Client: This site on Arabidopsis thaliana Autophagy-related protein 101 mixes greasy side chains with charged ones, so a binder must cover the former without stranding the latter away from water.

Target: MNCEVCQLKELEVESFEIREVLRCILHTIVFHRALGLIRPKDIDLELFEITYVQCGEIEVEKKIDEKIEQFINWIEKHPNKKSQICLSFYEVKSKQPSWFTKIERLYWEQWYINLNVLQPTKPPVGKSHHSKLVMDPGEASEERSSRRTLLEQSLQEVLFQIIKFVNEKKDHVPPINDGVIYYPFEITIPSSSDSAFGMDMFKRILHSGHPSMLG

Starting 65-residue minibinder: LPEQMSEEERQLLIIYADGFLKIMNDENPNNKKLKHATQFGVMAKKYGKTADELVEVADEIKKEQ

Modelled complex:
Amino acid sequence: MNCEVCQLKELEVESFEIREVLRCILHTIVFHRALGLIRPKDIDLELFEITYVQCGEIEVEKKIDEKIEQFINWIEKHPNKKSQICLSFYEVKSKQPSWFTKIERLYWEQWYINLNVLQPTKPPVGKSHHSKLVMDPGEASEERSSRRTLLEQSLQEVLFQIIKFVNEKKDHVPPINDGVIYYPFEITIPSSSDSAFGMDMFKRILHSGHPSMLG
Amino acid sequence: LPEQMSEEERQLLIIYADGFLKIMNDENPNNKKLKHATQFGVMAKKYGKTADELVEVADEIKKEQ
């Protein structure tokens, strides 16, 4: 069984945009792979004219928000780095017949969210007071609108990628067991030192010879 | 199934299916297609249908018009 991988279009974001952009992308991925009977919940972004849909599950919201905050904390320690956050769908495989059950996660789909986090955009007011004091308000507003529009368009393209991938790539998706509402998923930060080691081990687990279809 | 939908939902399904199919056929992306395709997915989950099944329902409704 092959793990399908999607590399999403790279987004150039400022730090204050990260939370909304990641919420939008991560919830959209989970929603489109969720099974029926989920109560969908519309969310309007504040920074963009985009509405995305989430599963409306509190545990999914908590899990996503926790990982976003971990990512933001990591970015603060590593400014100006191209960064990834990875969402992986898996199935739980217990290897029998031992006295203890070894739990292995067999990953069948991975999504890479690629961010290029720009320098903080706060103006250096104390150092460039002359240029800041004489800046036309209309020009500053147009620059903010232009940057927002370009990122909005790129985010829309990422959402397009998600919808197209989910609906084109179906053969690798495990069968559904009765009573299962959604597929388990994991969110990791491959660029952190621990996550980079964990991702290498994670990729090796995918190839370790426990490829079976959960029935 | 089309009889389980209100007349408003039937009209929306036609619109949403069009947006979804345009995405799947690699037509130029825009906000409208994305919103329609996302709402198509919402409707599919509401009625427990796959995307392919719901496209067939939309086609049936279109033929009635």

Consultant: All structures and outcomes here are computed, with no experiment behind them. Each variant changes the incumbent, the best binder so far.

Client: Any binding benefit from glutamine in place of Met24, glutamate in place of Asp26 and arginine in place of Leu34?

Consultant: None; they are a large predicted liability. Binder Leu34 normally rests against target Gln156, Leu159 and Phe160, probably a poor home for a charge. Met24 and Asp26 both meet target Lys164, though, and without a reliable pose the blame stays shared.

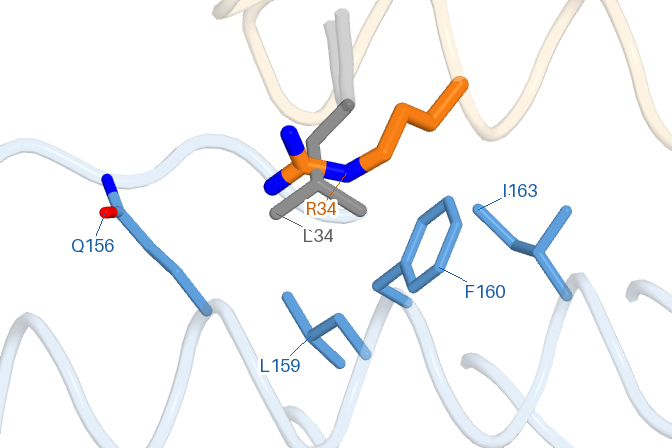
Arginine (orange) in place of Leu34 (gray), with target Gln156, Leu159, Phe160 and Ile163 (blue). Here and below, any dashes link polar atoms that lie close in one sampled model; some don't hold up in repeat predictions, and the text doesn't count them.

Client: Good or bad for binding: arginine in place of Thr38, lysine in place of Gln39 and serine in place of Lys45?

Consultant: Very bad, the predictions say, and no convincing pose emerges. Serine is probably too short for Lys45's hydrogen bonds to the backbone of target Phe31 and Ala34, while arginine may crowd target Val53, where Thr38 sits.

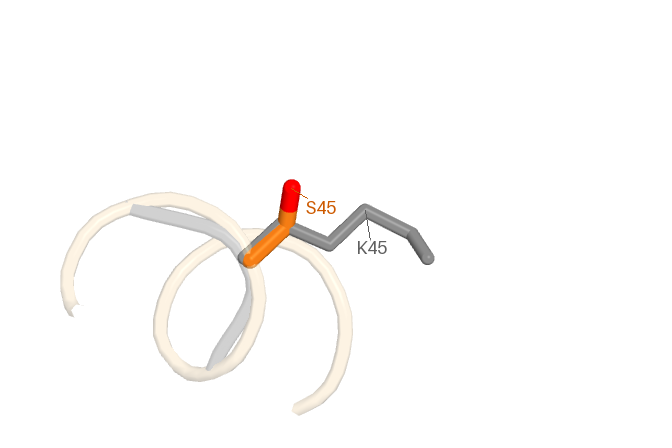
Serine in place of Lys45, with the old binder laid onto the new pose.

Client: Do methionine in place of Ile23, glutamine in place of Asp26 and lysine in place of Asp52 weaken or strengthen the association?

Consultant: They weaken it, as modelled. Binder Asp26 and Asp52 give up salt bridges to target Lys164 and Lys170, and Met23 keeps target Phe160 but loses Ile163. Any of these losses could matter.

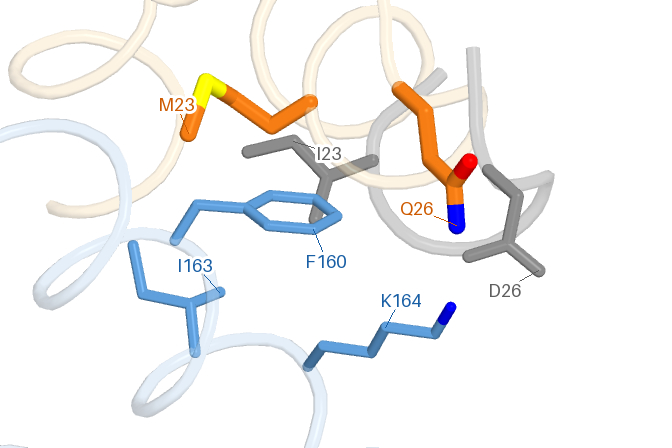
Methionine in place of Ile23 and glutamine in place of Asp26, with target Phe160, Ile163 and Lys164.

Client: Will histidine in place of Phe20, aspartate in place of Asn28 and glutamate in place of Lys46 let the binder engage more strongly?

Consultant: No, less strongly, by prediction. Phe20, on the binder's first helix, lies against target Asn167, which the smaller, more polar histidine only grazes. Asp28 brings a charge near target Phe160, perhaps unhelpfully, and Glu46 finds no partner.

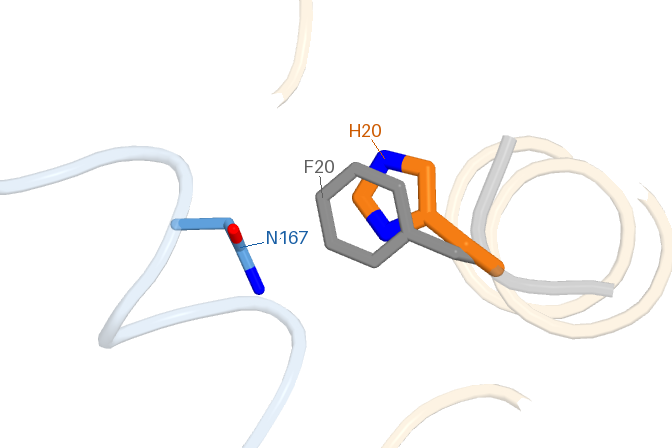
Histidine in place of Phe20, with target Asn167.

Client: Classify the effect on binding of tyrosine in place of Glu27, tyrosine in place of Leu34 and glutamine in place of Lys45.

Consultant: Predicted binding is greatly decreased, with no dependable pose. Tyrosine may be too bulky for Leu34's seat, and glutamine may miss the target backbone that Lys45 reaches. The starting design remains the incumbent.

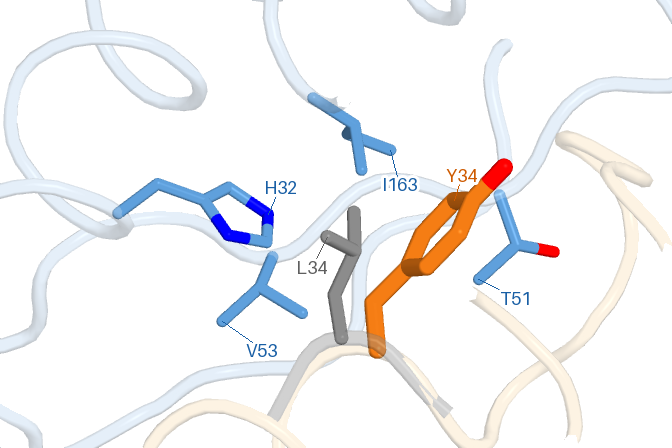
Tyrosine in place of Leu34, the old binder laid onto the new pose, with target His32, Thr51, Val53 and Ile163.

Client: Claim: lysine in place of Asn31, arginine in place of Gln39 and methionine in place of Leu54 make a better binder. Agree or disagree?

Consultant: Agree, it is predicted to bind better and becomes the incumbent. On the second helix, amides that hardly reach the target give way to salt bridges: Lys31 with target Glu49 and Glu152, Arg39 with target Asp42. Met54 makes no lasting contact, so charge pairing is the likely explanation.

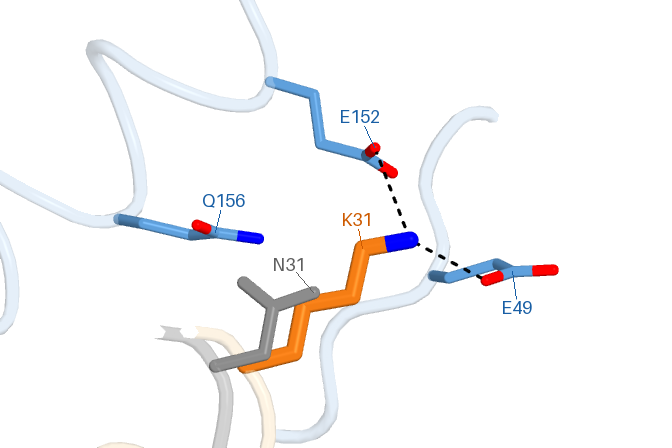
Lysine in place of Asn31, with target Glu49, Glu152 and Gln156.

Client: Any benefit from isoleucine in place of Pro2, glutamate in place of Lys32 and glutamine in place of Glu64?

Consultant: Yes, a slight predicted benefit, and all three carry forward. None holds a target contact before or after. Binder Met24 newly meets target Ile163, but the contacts offer no clear explanation.

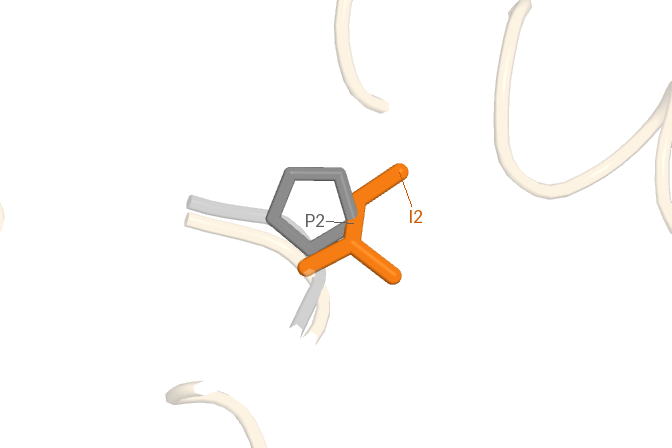
Isoleucine in place of Pro2, with no target residue close enough to draw.

Client: Good or bad: isoleucine in place of Pro29, tyrosine in place of Val42 and tryptophan in place of Lys46?

Consultant: Very bad for predicted binding. Binder Val42 nestles among target Phe31, Pro40 and Val53; tyrosine loses Phe31, suggesting it is too large. Ile29 keeps target Phe160 and Trp46 reaches target Pro40, but binder Phe20 and Met24 slip off target Ile163.

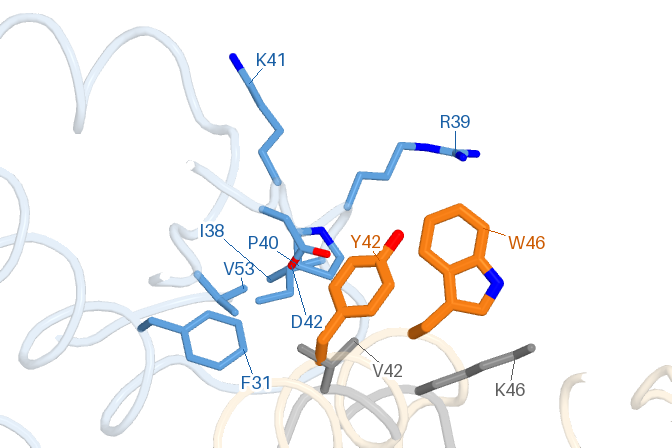
Tyrosine in place of Val42 and tryptophan in place of Lys46, with target Phe31, Pro40 and Val53.

Client: Do glycine in place of Asp26, isoleucine in place of Thr38 and lysine in place of Asp59 weaken or strengthen the association?

Consultant: They are expected to weaken it. Ile38 adds contact with target Ile163, but glycine removes the salt bridge to target Lys164 and may loosen the binder's loop. Lys59 stays out of contact.

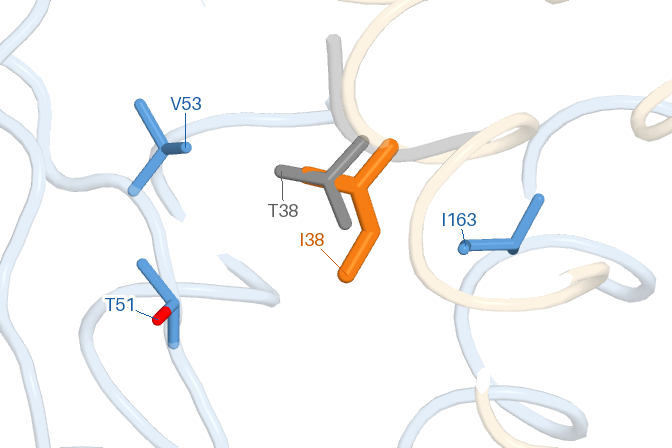
Isoleucine in place of Thr38, with target Thr51, Val53 and Ile163.

Client: Will proline in place of Ile2, asparagine in place of Lys31 and glutamine in place of Arg39 give stronger engagement?

Consultant: No, weaker, as computed. These reversions erase the salt bridges to target Glu49 and Asp42. Asn31 touches target Ile50 and hydrogen-bonds to the backbone of target Thr51, apparently too little compensation.

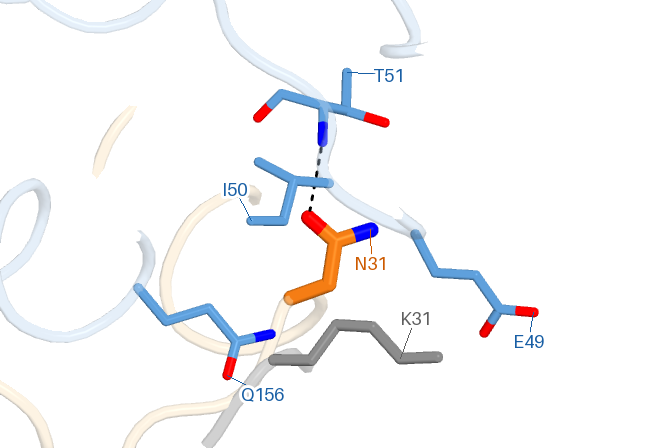
Asparagine in place of Lys31, with target Glu49, Ile50, Thr51 and Gln156.

Client: Classify the effect of valine in place of Asn30, threonine in place of Arg39 and glutamine in place of Lys46.

Consultant: Modelled binding is sharply decreased. Val30 gains target Gln156 and Glu157, but Thr39 loses the bridge to target Asp42. The binder also shifts, costing Phe20 and Ile23 contacts, so the damage probably goes beyond that bridge.

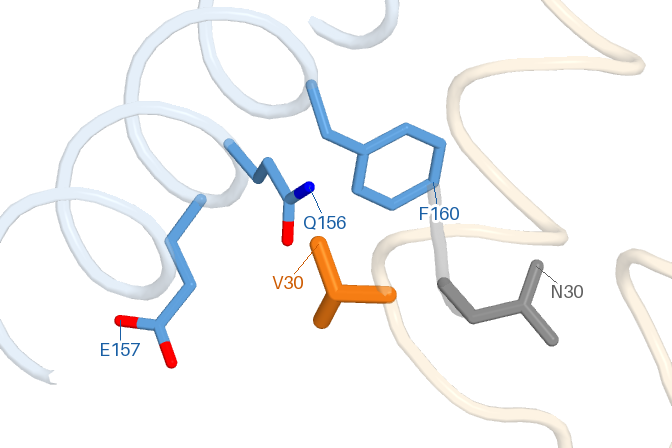
Valine in place of Asn30, with target Gln156, Glu157 and Phe160.

Client: Claim: leucine in place of Met5, lysine in place of Arg10 and alanine in place of Gly41 beat the incumbent. Agree?

Consultant: Disagree; predicted binding is about equal, so the incumbent stays. Leu5 and Lys10 lie off the interface. Ala41 settles against target Phe31, which glycine only brushes, while binder Met24 loses target Ile163.

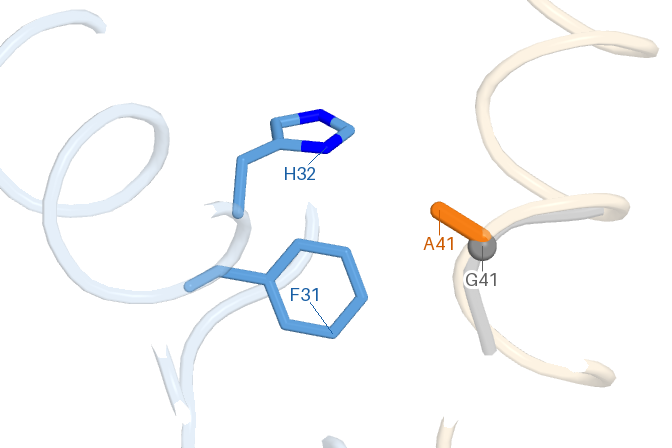
Alanine in place of Gly41, with target Phe31 and His32.

Client: Any benefit from isoleucine in place of Pro29, arginine in place of Asn30 and histidine in place of Lys31?

Consultant: None; the predicted liability is large. His31 trades the salt bridge with target Glu49 for packing and a backbone hydrogen bond. Ile29 still meets target Phe160, yet both variants replacing Pro29 fare badly, so proline's rigidity may matter.

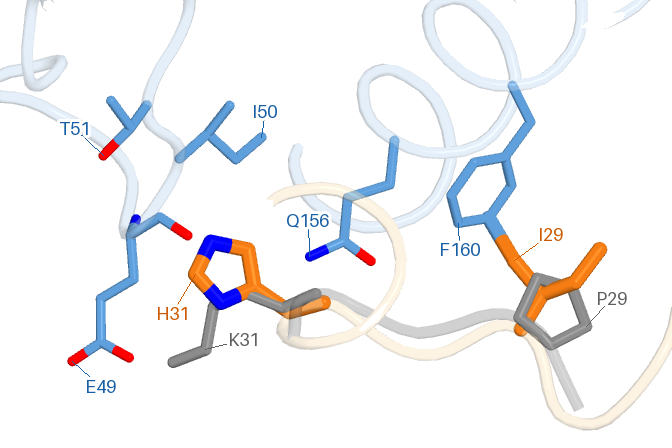
Histidine in place of Lys31 and isoleucine in place of Pro29, with target Glu49, Ile50, Gln156 and Phe160.

Client: Good or bad: valine in place of Met24, isoleucine in place of Gly41 and valine in place of Lys46?

Consultant: Good for predicted binding, making this the incumbent. Ile41 covers target Phe31 and His32, reaching further than alanine, and Val46 meets target Pro40. Val24 keeps only target Asn167, while binder Ile23 regains target Ile163. Added nonpolar packing on the second helix plausibly outweighs Met24's lost contacts, though no change is isolated.

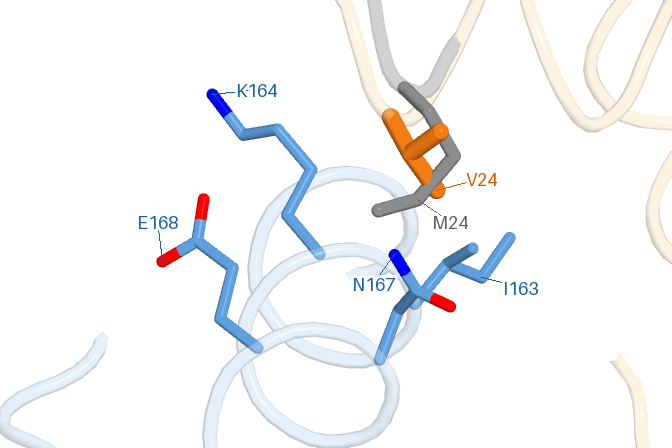
Valine in place of Met24, with target Ile163, Lys164, Asn167 and Glu168.

Client: Do histidine in place of Phe20, tyrosine in place of Ile23 and tryptophan in place of Val46 weaken or strengthen the association?

Consultant: They weaken it greatly in the prediction, leaving no trustworthy pose. Tyrosine may overfill Ile23's space against target Phe160 and Ile163. His20 and Trp46 also appear in other losing variants, so the cause is unresolved.

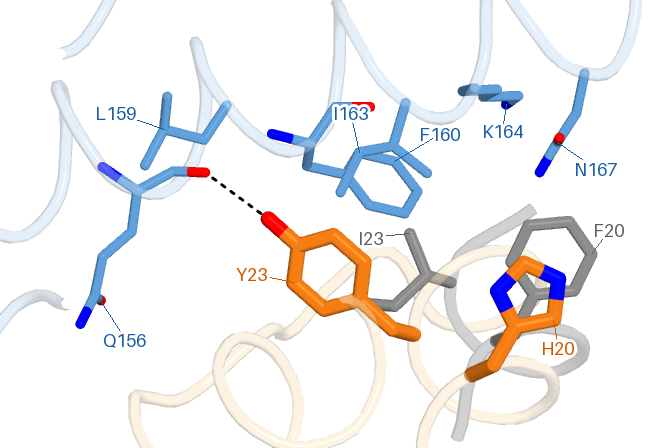
Tyrosine in place of Ile23 and histidine in place of Phe20, with target Phe160, Ile163 and Asn167.

Client: Which design is best overall?

Consultant: The incumbent carrying Ile2, Val24, Lys31, Glu32, Arg39, Ile41, Val46, Met54 and Gln64. It is predicted to bind far better than the start, with a confidently modelled interface.

Its sequence: LIEQMSEEERQLLIIYADGFLKIVNDENPNKEKLKHATRFIVMAKVYGKTADEMVEVADEIKKQQ

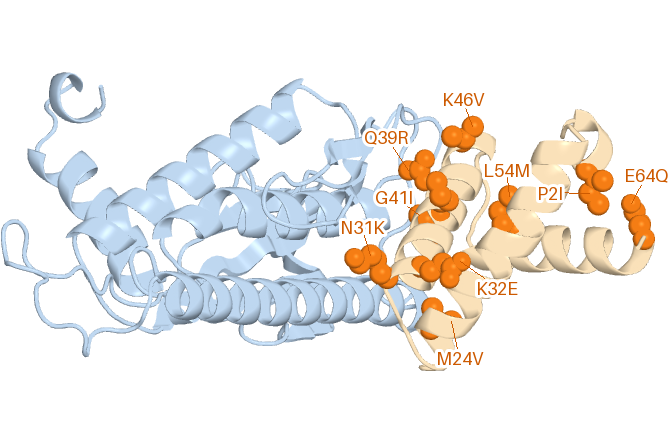
The final complex, target pale blue and binder pale orange, with side chains differing from the start as orange spheres.

Client: What does this target want from a binder?

Consultant: The predictions favor nonpolar cover in two areas. Binder Phe20, Ile23, Val24, Pro29 and Leu34 line the target helix bearing Phe160, Ile163 and Asn167, while binder Ile41, Val42 and Val46 cover target Phe31, His32, Pro40 and Val53.

Around these, they favor matched charges: binder Lys31 and Arg39 for target Glu49 and Asp42, and binder Asp26 and Asp52 for target Lys164 and Lys170. Binder Lys45 supplies a long hydrogen-bond donor to the target backbone.

Because changes come in groups, the warnings are inferences, but the predictions disfavor removing those charges, shortening Lys45, replacing Pro29, or putting histidine at binder position 20, arginine at 34, or tyrosine at 23, 34 or 42.